# Substitutions in a minibinder against lipid A deacylase

The target was lipid A deacylase from Acidovorax.

Target sequence: MSCALVAACAWVAATASAQDAPPEQRRIFIDGARAAGDVGLASVGVQLPWEWRRSFLGGELSGHWDAHVAHWRAPAGTAASERRHWTQLALVPTLRLRFDGGRSAWFMEGGIGLSVLDGHYATRHKTFSTRFNFTDHQGIGFNFGAQRQHELMLIVRHVSNGGIRKPNPGEDFVQLRYGLAF

Starting binder sequence: RDDDEFDELFEAFAEAFEEAEEREDDDHDHDDDHDDILDKLRMLYLKAFVVLIEEEEDEDVDDDDVEKVLFMLFIFFILMLIIQIKIIFSR

Backbone model:
């Protein structure tokens, strides 16, 4: 009995969704992460959105460059190396799916990119054979604030050289990121 | 044409996913052989990203092929997340 009302509601929702979904913003971010063996890192970086956007799985899919600098630290007492600190540069193309046609505060994202350490990472239990390593992450997060300018994201990250050279044990982090639109 | 390229990528993903699942069940040795199969999956994922970026710049690519790549990327995302969670919790 309500076919005309349902059609009208669907039409309004479709047009409102298309006009009300804002594009992803440029962001600066800081984050911290931990790996096994009391290994950690902290990063600062930027997210630079692409102009590309499309519907996907009921949300809005978009992409951005993630460019960051990370500082890695391993705990004292590592017998394999005197070095306990490394600096990493990374550039990561990333896809983000924002739920509810792009209207939700919530999103998920993932990316795989390139990175370089300023030396070979080595701890008591792990040795990287390359300074070049891929870095990949998967995350879920949300935006808040009156203009959704604030962002929190929980991330799992893996860093390894993709099998180019051995040993290649990789490192796995759990990461928490705060971002701010600018 | 682009159809053959996308079909080959999809088949490569499917084969790599099956191999990774089979290997994970059998392999408990992890320092030197850490996810050779997962590294293969990561390289395929990177190739799919490159294809997606090129499609954004070249408007001749069929939308149906883009949707196939996006679906493969979504499946890869879920698989990698599950595997990473398993690795993290096994420590």
């Amino acid at each position: 009995m309500s076919c005309a009302l349902v059609a009208a509601c669907a039409w309004v929702a479709a047009t409102a969704s298309a006009q009300d979904a804002p594009p992803e913003q440029r962001r600066i971010f800081i984050d911290g992460a931990r790996a096994a063996g009391d290994v950690g890192l902290a990063s600062v970086g930027v997210q630079l959105p692409w102009e590309w956007r499309r519907s996907f799985l009921g949300g809005e899919l978009s992409g951005h460059w993630d460019a960051h600098v990370a500082h890695w630290r391993a705990p004292a007492g590592t017998a394999a190396s005197e070095r306990r600190h490394w600096t990493q540069l990374a550039l990561v193309p990333t896809l983000r799916l924002r739920f509810d046609g792009g209207r939700s505060a919530w999103f998920m994202e993932g990316g795989i990119g390139l990175s370089v350490l300023d030396g070979h990472y080595a701890t008591r239990h792990k040795t990287f054979s390359t300074r070049f390593n891929f870095t990949d992450h998967q995350g879920i997060g949300f935006n808040f604030g009156a203009q959704r300018q604030h962002e929190l994201m929980l991330i799992v990250r893996h860093v390894s050289n993709g099998g180019i050279r051995k040993p290649n044990p990789g490192e796995d982090f759990v990461q928490l990121r705060y971002g701010l639109a600018f | 044409r682009d159809d053959d390229e996308f079909d080959e990528l999809f088949e490569a993903f499917a084969e790599a996913f099956e191999e990774a699942e089979e290997r994970e069940d059998d392999d408990h040795d992890h320092d030197d052989d850490h996810d050779d199969i997962l590294d293969k999956l990561r390289m395929l994922y990177l190739k799919a990203f490159v294809v997606l970026i090129e499609e954004e710049e070249d408007e001749d690519v069929d939308d149906d092929d883009v949707e196939k790549v996006l679906f493969m990327l979504f499946i890869f995302f879920i698989l990698m997340l599950i595997i990473q969670i398993k690795i993290i919790f096994s420590r």

All structures and binding outcomes described here were predicted by computation, and none was measured.

## Asp32→Asn

In the starting design, the first reference, Asp32 of binder helix 2 only grazed target Lys166. In the presence of Asp32→Asn, predicted binding appeared essentially unaffected, and the reference was retained. The asparagine rested against target Pro167, and the lost charge seemed to have mattered little.

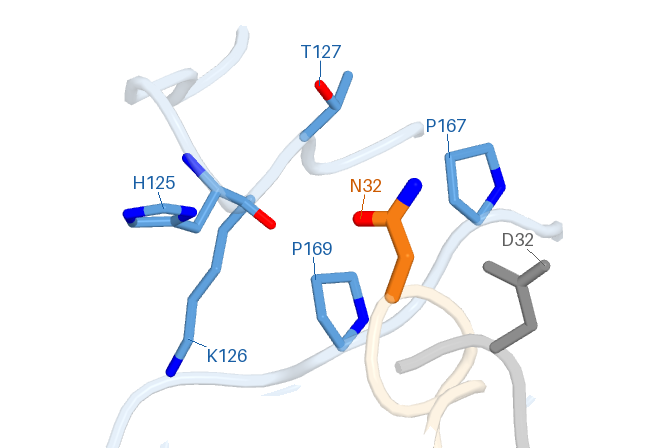
Asp32→Asn near target Lys126, Pro167 and Pro169, with the old side chain in gray, the new one in orange and target residues in blue. Only one of the repeated predictions is pictured each time, with dashes for its possible hydrogen bonds; some don't hold up in repeat predictions, and the text doesn't count them.

## Phe74→Ile

Phe74, in binder helix 3, lay against target Phe56, Leu57 and Met108. Following Phe74→Ile, the target was predicted to be bound less well than by the reference, and the substitution was dropped. No reliable pose emerged. A smaller, branched side chain probably could not span this hydrophobic patch.

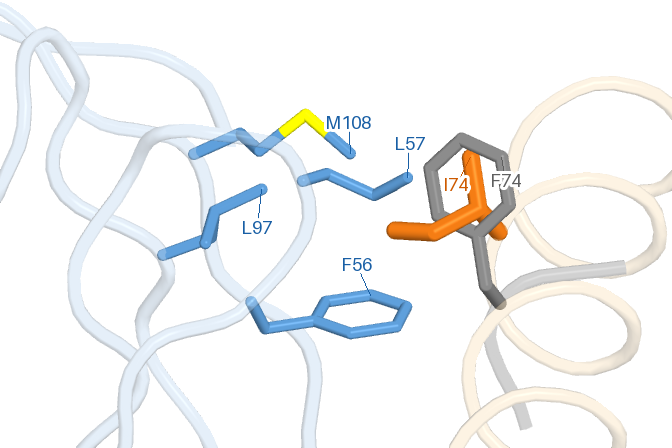
Phe74→Ile with target Phe56, Leu57, Leu97 and Met108.

## Ile88→Ala

Ile88, late in helix 3, covered target Val156 and Val174. With the binder carrying Ile88→Ala, its predicted affinity fell, so isoleucine stayed. The mutant could not be placed with confidence, but a lone methyl group would plausibly leave both valines exposed.

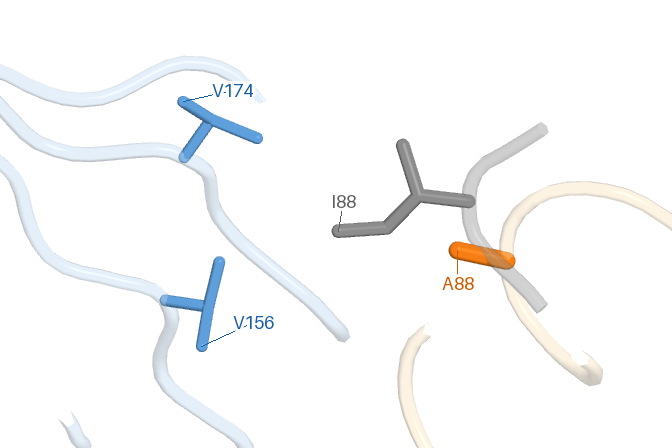
Ile88→Ala with target Val156 and Val174.

## Leu52→Lys

Leu52, in helix 2, touched target Leu95. The sequence containing Leu52→Lys was predicted to bind more loosely and was discarded. Its position on the target was uncertain. Burying a charged amine against a nonpolar surface was the likely cost.

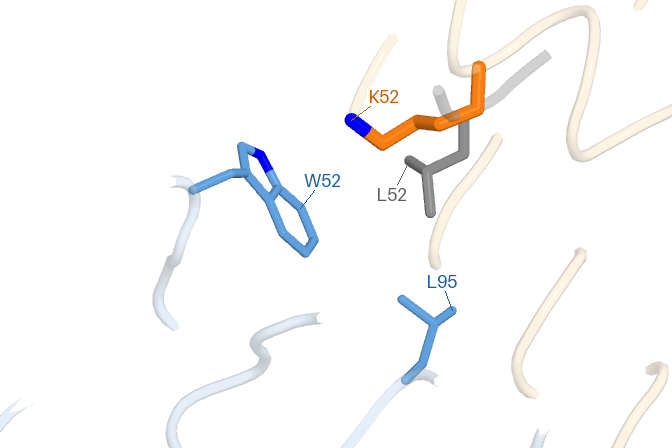
Leu52→Lys with target Trp52 and Leu95.

## Leu81→Asn

The binder was next altered by Leu81→Asn, at a helix 3 position in only faint contact with target Gln138 and Val156. Its modelled grip was greatly loosened, and leucine was kept. No dependable pose resulted. Such light contacts did not explain the loss, although asparagine, a poor helix former, may have unsettled the binder itself.

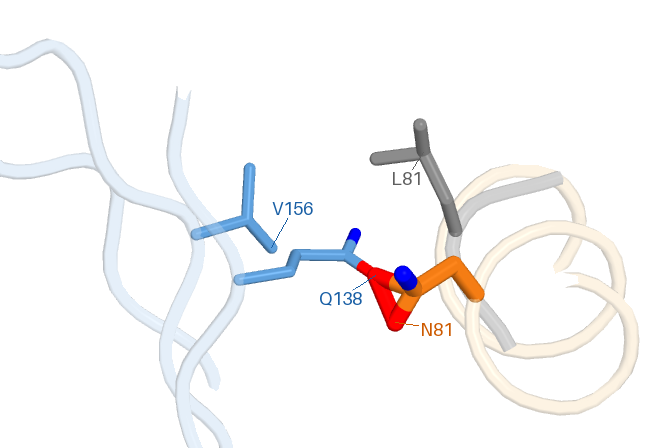
Leu81→Asn with target Gln138 and Val156.

## Leu70→Arg

Leu70, in helix 3, nestled against target Arg54, Phe56 and Leu61. The Leu70→Arg substitution sharply decreased predicted affinity and was not adopted. The complex could not be modelled confidently. Arginine would have brought charge into a largely nonpolar site, where target Arg54 might also repel it.

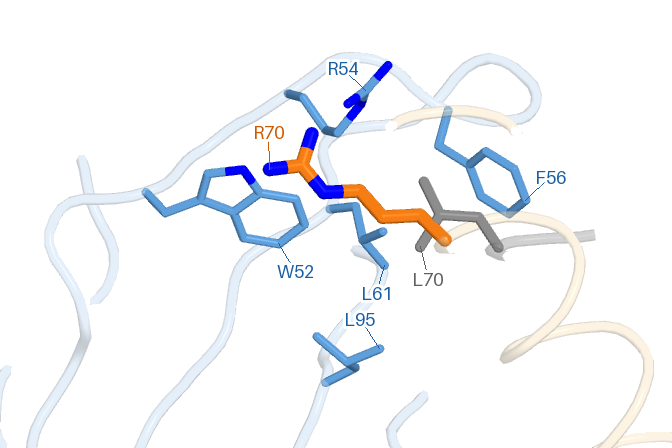
Leu70→Arg, laid onto the earlier design's pose, with target Trp52, Arg54, Phe56, Leu61 and Leu95.

## Leu52→Phe

Binder Leu52 still had target Leu95 as its partner. In the presence of Leu52→Phe, predicted binding appeared greatly enhanced, and this mutant became the reference. The new ring packed against target Trp52. Taken with the lysine result, this suggested a site that rewarded a large hydrophobic group able to reach the indole.

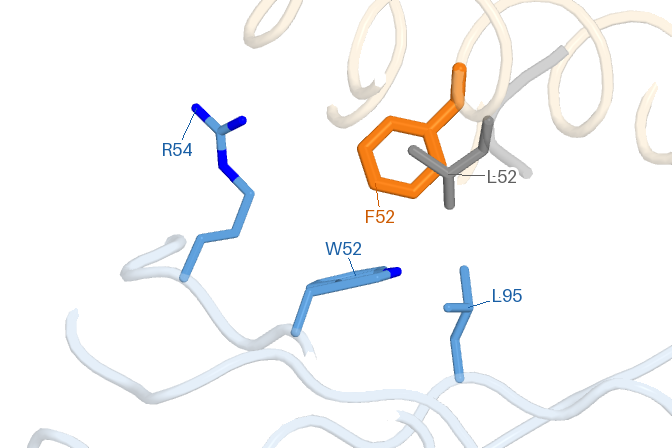
Leu52→Phe with target Trp52, Arg54 and Leu95.

## Gln84→Lys

Gln84, in helix 3, lay on target Val156 and His158 and hydrogen-bonded to Asp172 and the Arg157 backbone. Following Gln84→Lys, the target was predicted to be bound better than by the reference, and the substitution was carried forward.

Lysine preserved the packing but exchanged those bonds for a salt bridge with target Asp136 and hydrogen bonds to its backbone and to Gln138. Elsewhere, binder Phe71 and Ile87 reached target Leu57 and Asp172, respectively, while binder Arg42 lost a hydrogen bond to His158. The charge pair may have helped, though it was not the only difference.

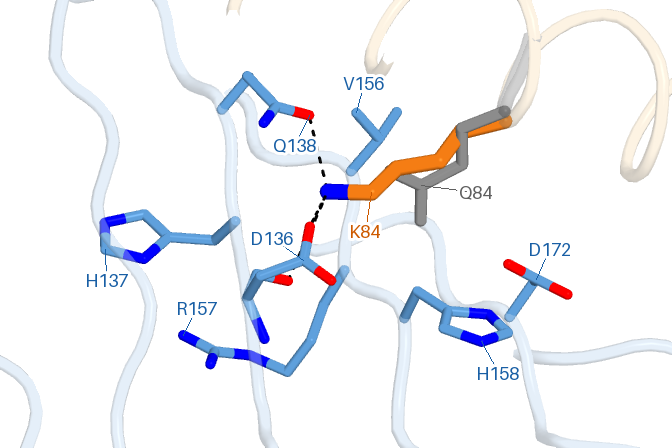
Gln84→Lys with target Asp136, Gln138, Val156, Arg157, His158 and Asp172.

## Leu46→Phe

In the reference, Leu46 of helix 2 rested on target Ile112. With the binder carrying Leu46→Phe, its predicted affinity rose, making this mutant the new reference. The ring extended across target Ile112, Phe134 and Asp136, probably filling the space more completely. Nearby, binder Asp36 gained a salt bridge with target Lys166 and Arg42 recovered its bond to His158, although Asp39 lost one to Ser160.

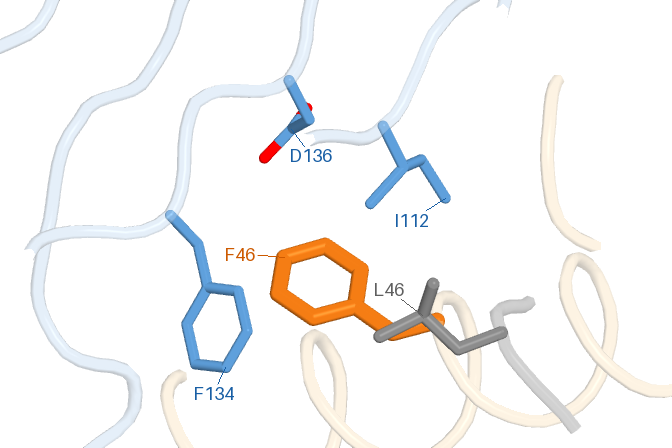
Leu46→Phe with target Ile112, Phe134 and Asp136.

## Arg42→Gln

Arg42, in helix 2, both leaned on target His158 and hydrogen-bonded to it. The sequence containing Arg42→Gln was predicted to bind far more loosely and was set aside. Glutamine touched target Phe134 and bonded to Asp136 and Ser160, but no longer engaged His158. Arginine's reach, and perhaps its charge near Asp136, seemed to be worth more than the new bonds.

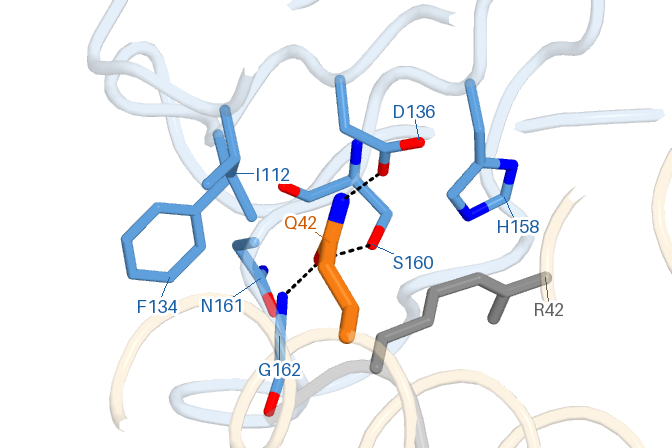
Arg42→Gln with target Phe134, Asp136, His158 and Ser160.

## Ile88→Phe

The binder was altered by Ile88→Phe, where isoleucine bridged target Val156 and Val174. Its modelled grip was markedly loosened, and the reference stood. The ring kept only Val174, and the distant salt bridge between binder Asp63 and target Arg54 disappeared. Since alanine had also fared worse, the site appeared to select for shape as well as hydrophobicity.

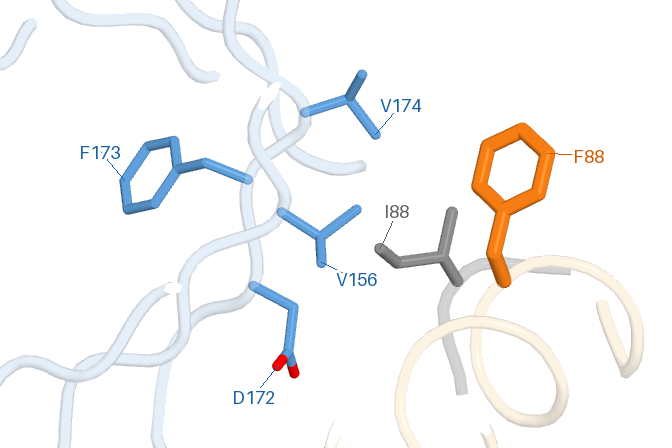
Ile88→Phe with target Val156, Asp172, Phe173 and Val174.

## Asp35→Asn

Asp35, in helix 2, had no persistent partner on the target. The Asp35→Asn substitution greatly decreased predicted affinity and was rejected. Asparagine hydrogen-bonded to target His158 and the Asn168 backbone and touched Pro169. However, binder Phe46 lost target Phe134 and Phe49 lost Ile112, so the added polar contacts may have come at the expense of aromatic packing.

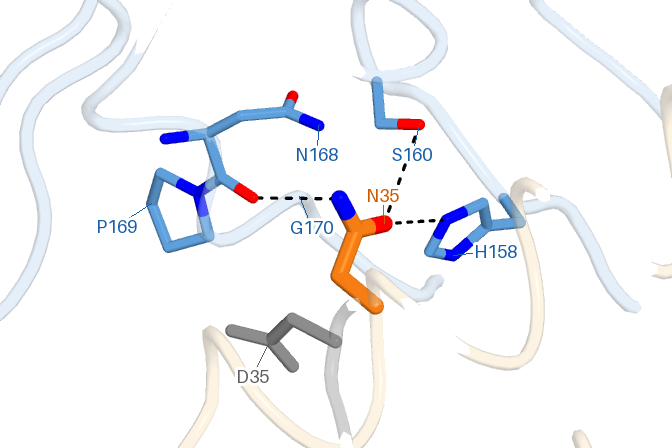
Asp35→Asn, with the old binder laid onto the new pose, near target His158, Asn168 and Pro169.

## Asp39→Tyr

Asp39, in helix 2, sat against Gly162 and Gly163 of a target loop and hydrogen-bonded to Asn168. In the presence of Asp39→Tyr, predicted binding appeared severely diminished, so aspartate remained. Tyrosine retained only Gly162, and the binder shifted, breaking the links from its Asp36 to target Lys166 and its Arg42 to His158. The ring was probably too bulky for so close an approach to the backbone.

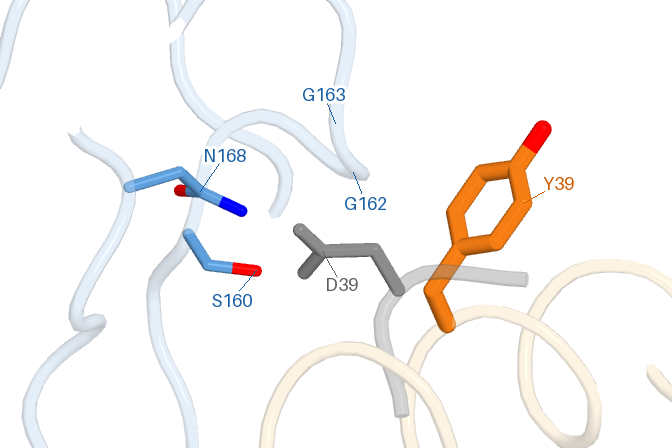
Asp39→Tyr with target Ser160, Gly162, Gly163 and Asn168.

## Phe46→Tyr

Binder Phe46 spanned target Ile112, Phe134 and Asp136. Following Phe46→Tyr, the target was predicted to be bound less well, and the reference was unchanged. The pose moved, leaving tyrosine without lasting target contacts and separating binder Arg42 from His158. A site that accepted leucine and preferred phenylalanine apparently could not accommodate the extra hydroxyl.

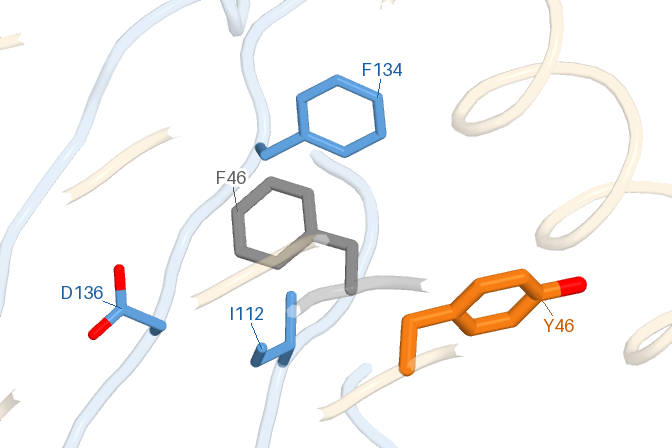
Phe46→Tyr with target Ile112, Phe134 and Asp136.

## Asp36→Asn

Asp36, in helix 2, formed a salt bridge with target Lys166. With the binder carrying Asp36→Asn, its predicted affinity fell steeply, and the substitution was abandoned. Asparagine still hydrogen-bonded to the lysine. Because the two side chains are almost the same size, the missing negative charge was the likeliest cause.

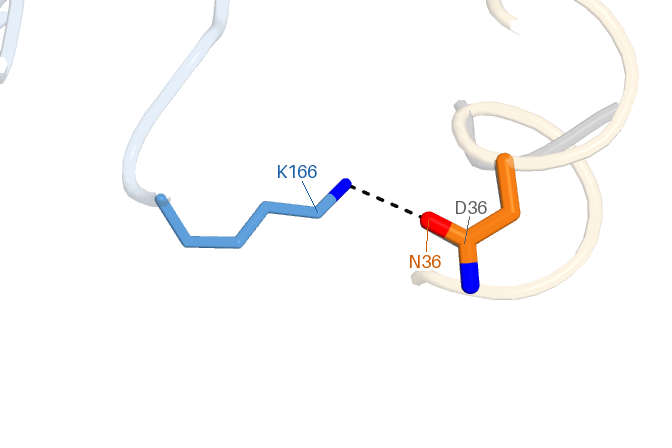
Asp36→Asn with target Lys166.

## Asp63→Trp

Asp63, early in helix 3, was paired by a salt bridge with target Arg54. The sequence containing Asp63→Trp was predicted to bind much more loosely and was not retained. The indole lay against Arg54, but binder Glu67 also lost its salt bridge to that residue, and Phe52 parted from target Leu61. Aromatic packing seemed a poor replacement for two charge pairs.

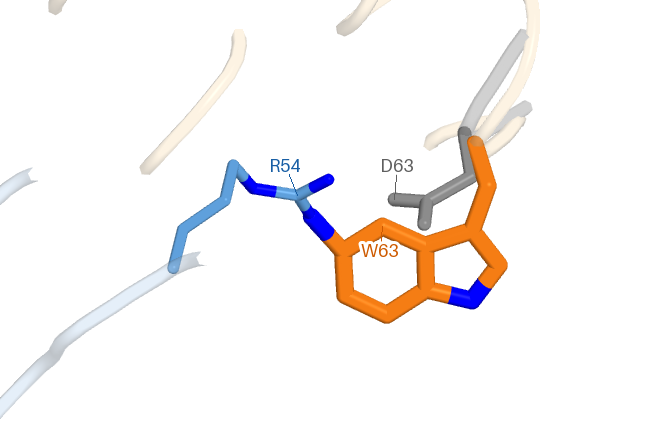
Asp63→Trp with target Arg54.

## Phe77→Asn

The binder was altered by Phe77→Asn in helix 3, where phenylalanine covered target Met108, Glu109, Gly110 and Gln138, and its backbone bonded to Gln138. The modelled grip was substantially loosened, and phenylalanine was kept. Asparagine touched and hydrogen-bonded to Gln138 alone. Glycine leaves a hollow on a strand's surface, which the ring had probably filled and the small amide could not.

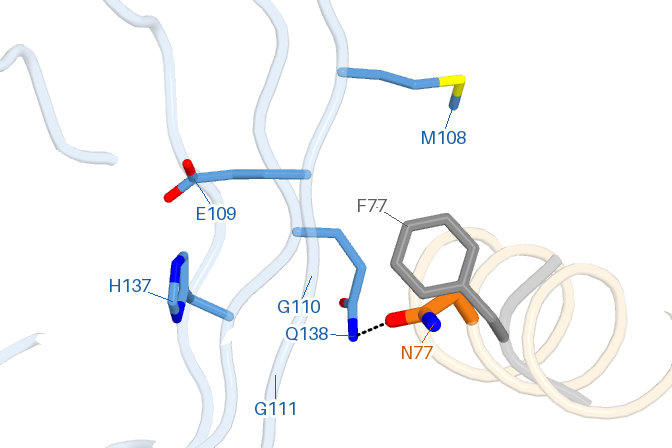
Phe77→Asn with target Met108, Glu109, Gly110 and Gln138.

## Lys84→Gln

Binder Lys84 formed a salt bridge with target Asp136, bonded to Gln138 and lay along Val156, Arg157 and His158. The Lys84→Gln reversion did not appreciably alter predicted affinity, and the reference kept lysine. Glutamine touched target Val156 and again bonded to Asp172. Lysine's earlier advantage thus seemed to depend on context, perhaps fading once binder Phe46 also contacted Asp136.

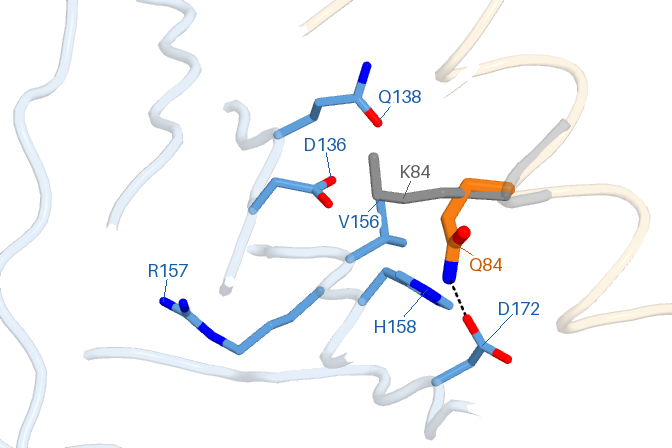
Lys84→Gln with target Asp136, Gln138, Val156, His158 and Asp172.

## The final design and the target's preferences

The best design carried Leu46→Phe/Leu52→Phe/Gln84→Lys. It was predicted to bind far better than the starting sequence, with a confidently modelled interface.

Final binder sequence: RDDDEFDELFEAFAEAFEEAEEREDDDHDHDDDHDDILDKLRMLYFKAFVVFIEEEEDEDVDDDDVEKVLFMLFIFFILMLIIKIKIIFSR

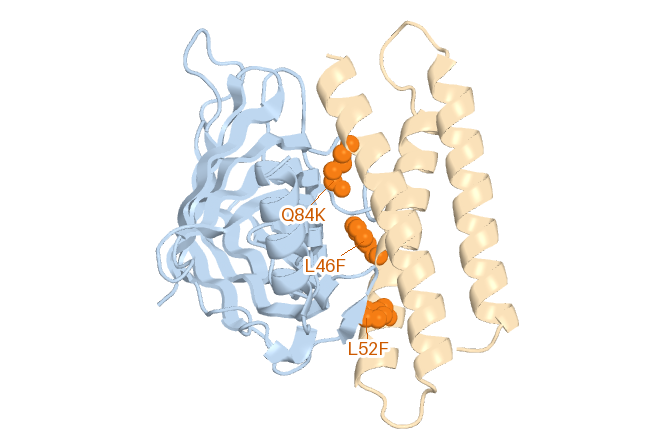
The final complex, with the target in pale blue, the binder in pale orange and side chains differing from the start as orange spheres.

The predictions favored a broad hydrophobic face, formed by helices 2 and 3, lying on the target's strands. Phenylalanine was preferred at binder position 52, against target Trp52, Leu61 and Leu95, and at position 46, against Ile112 and Phe134. It was also favored at 74, over target Phe56, Leu57 and Met108, and at 77, over Gly110. Aliphatic side chains suited the other tested positions on this face: leucine at 70 and 81, and isoleucine at 88 between the target's two valines. Binder Met43, Tyr45 and Phe49 added packing but were never varied.

Around this face, the predictions favored specific charged residues: binder Asp36 for target Lys166, Asp63 alongside Glu67 for Arg54, Arg42 for His158, and a compact Asp39 against the glycines of the loop. Aspartate was also preferred at 35, despite having no steady partner. Position 32 tolerated asparagine, and position 84 ultimately accepted lysine or glutamine.

The predictions disfavored charged or polar groups on the hydrophobic face, even a single hydroxyl at 46, as well as smaller side chains at 74, 77 and 88 and large rings at 39, 63 and 88. They also argued against trading the salt bridge at 36 or established packing for new hydrogen bonds.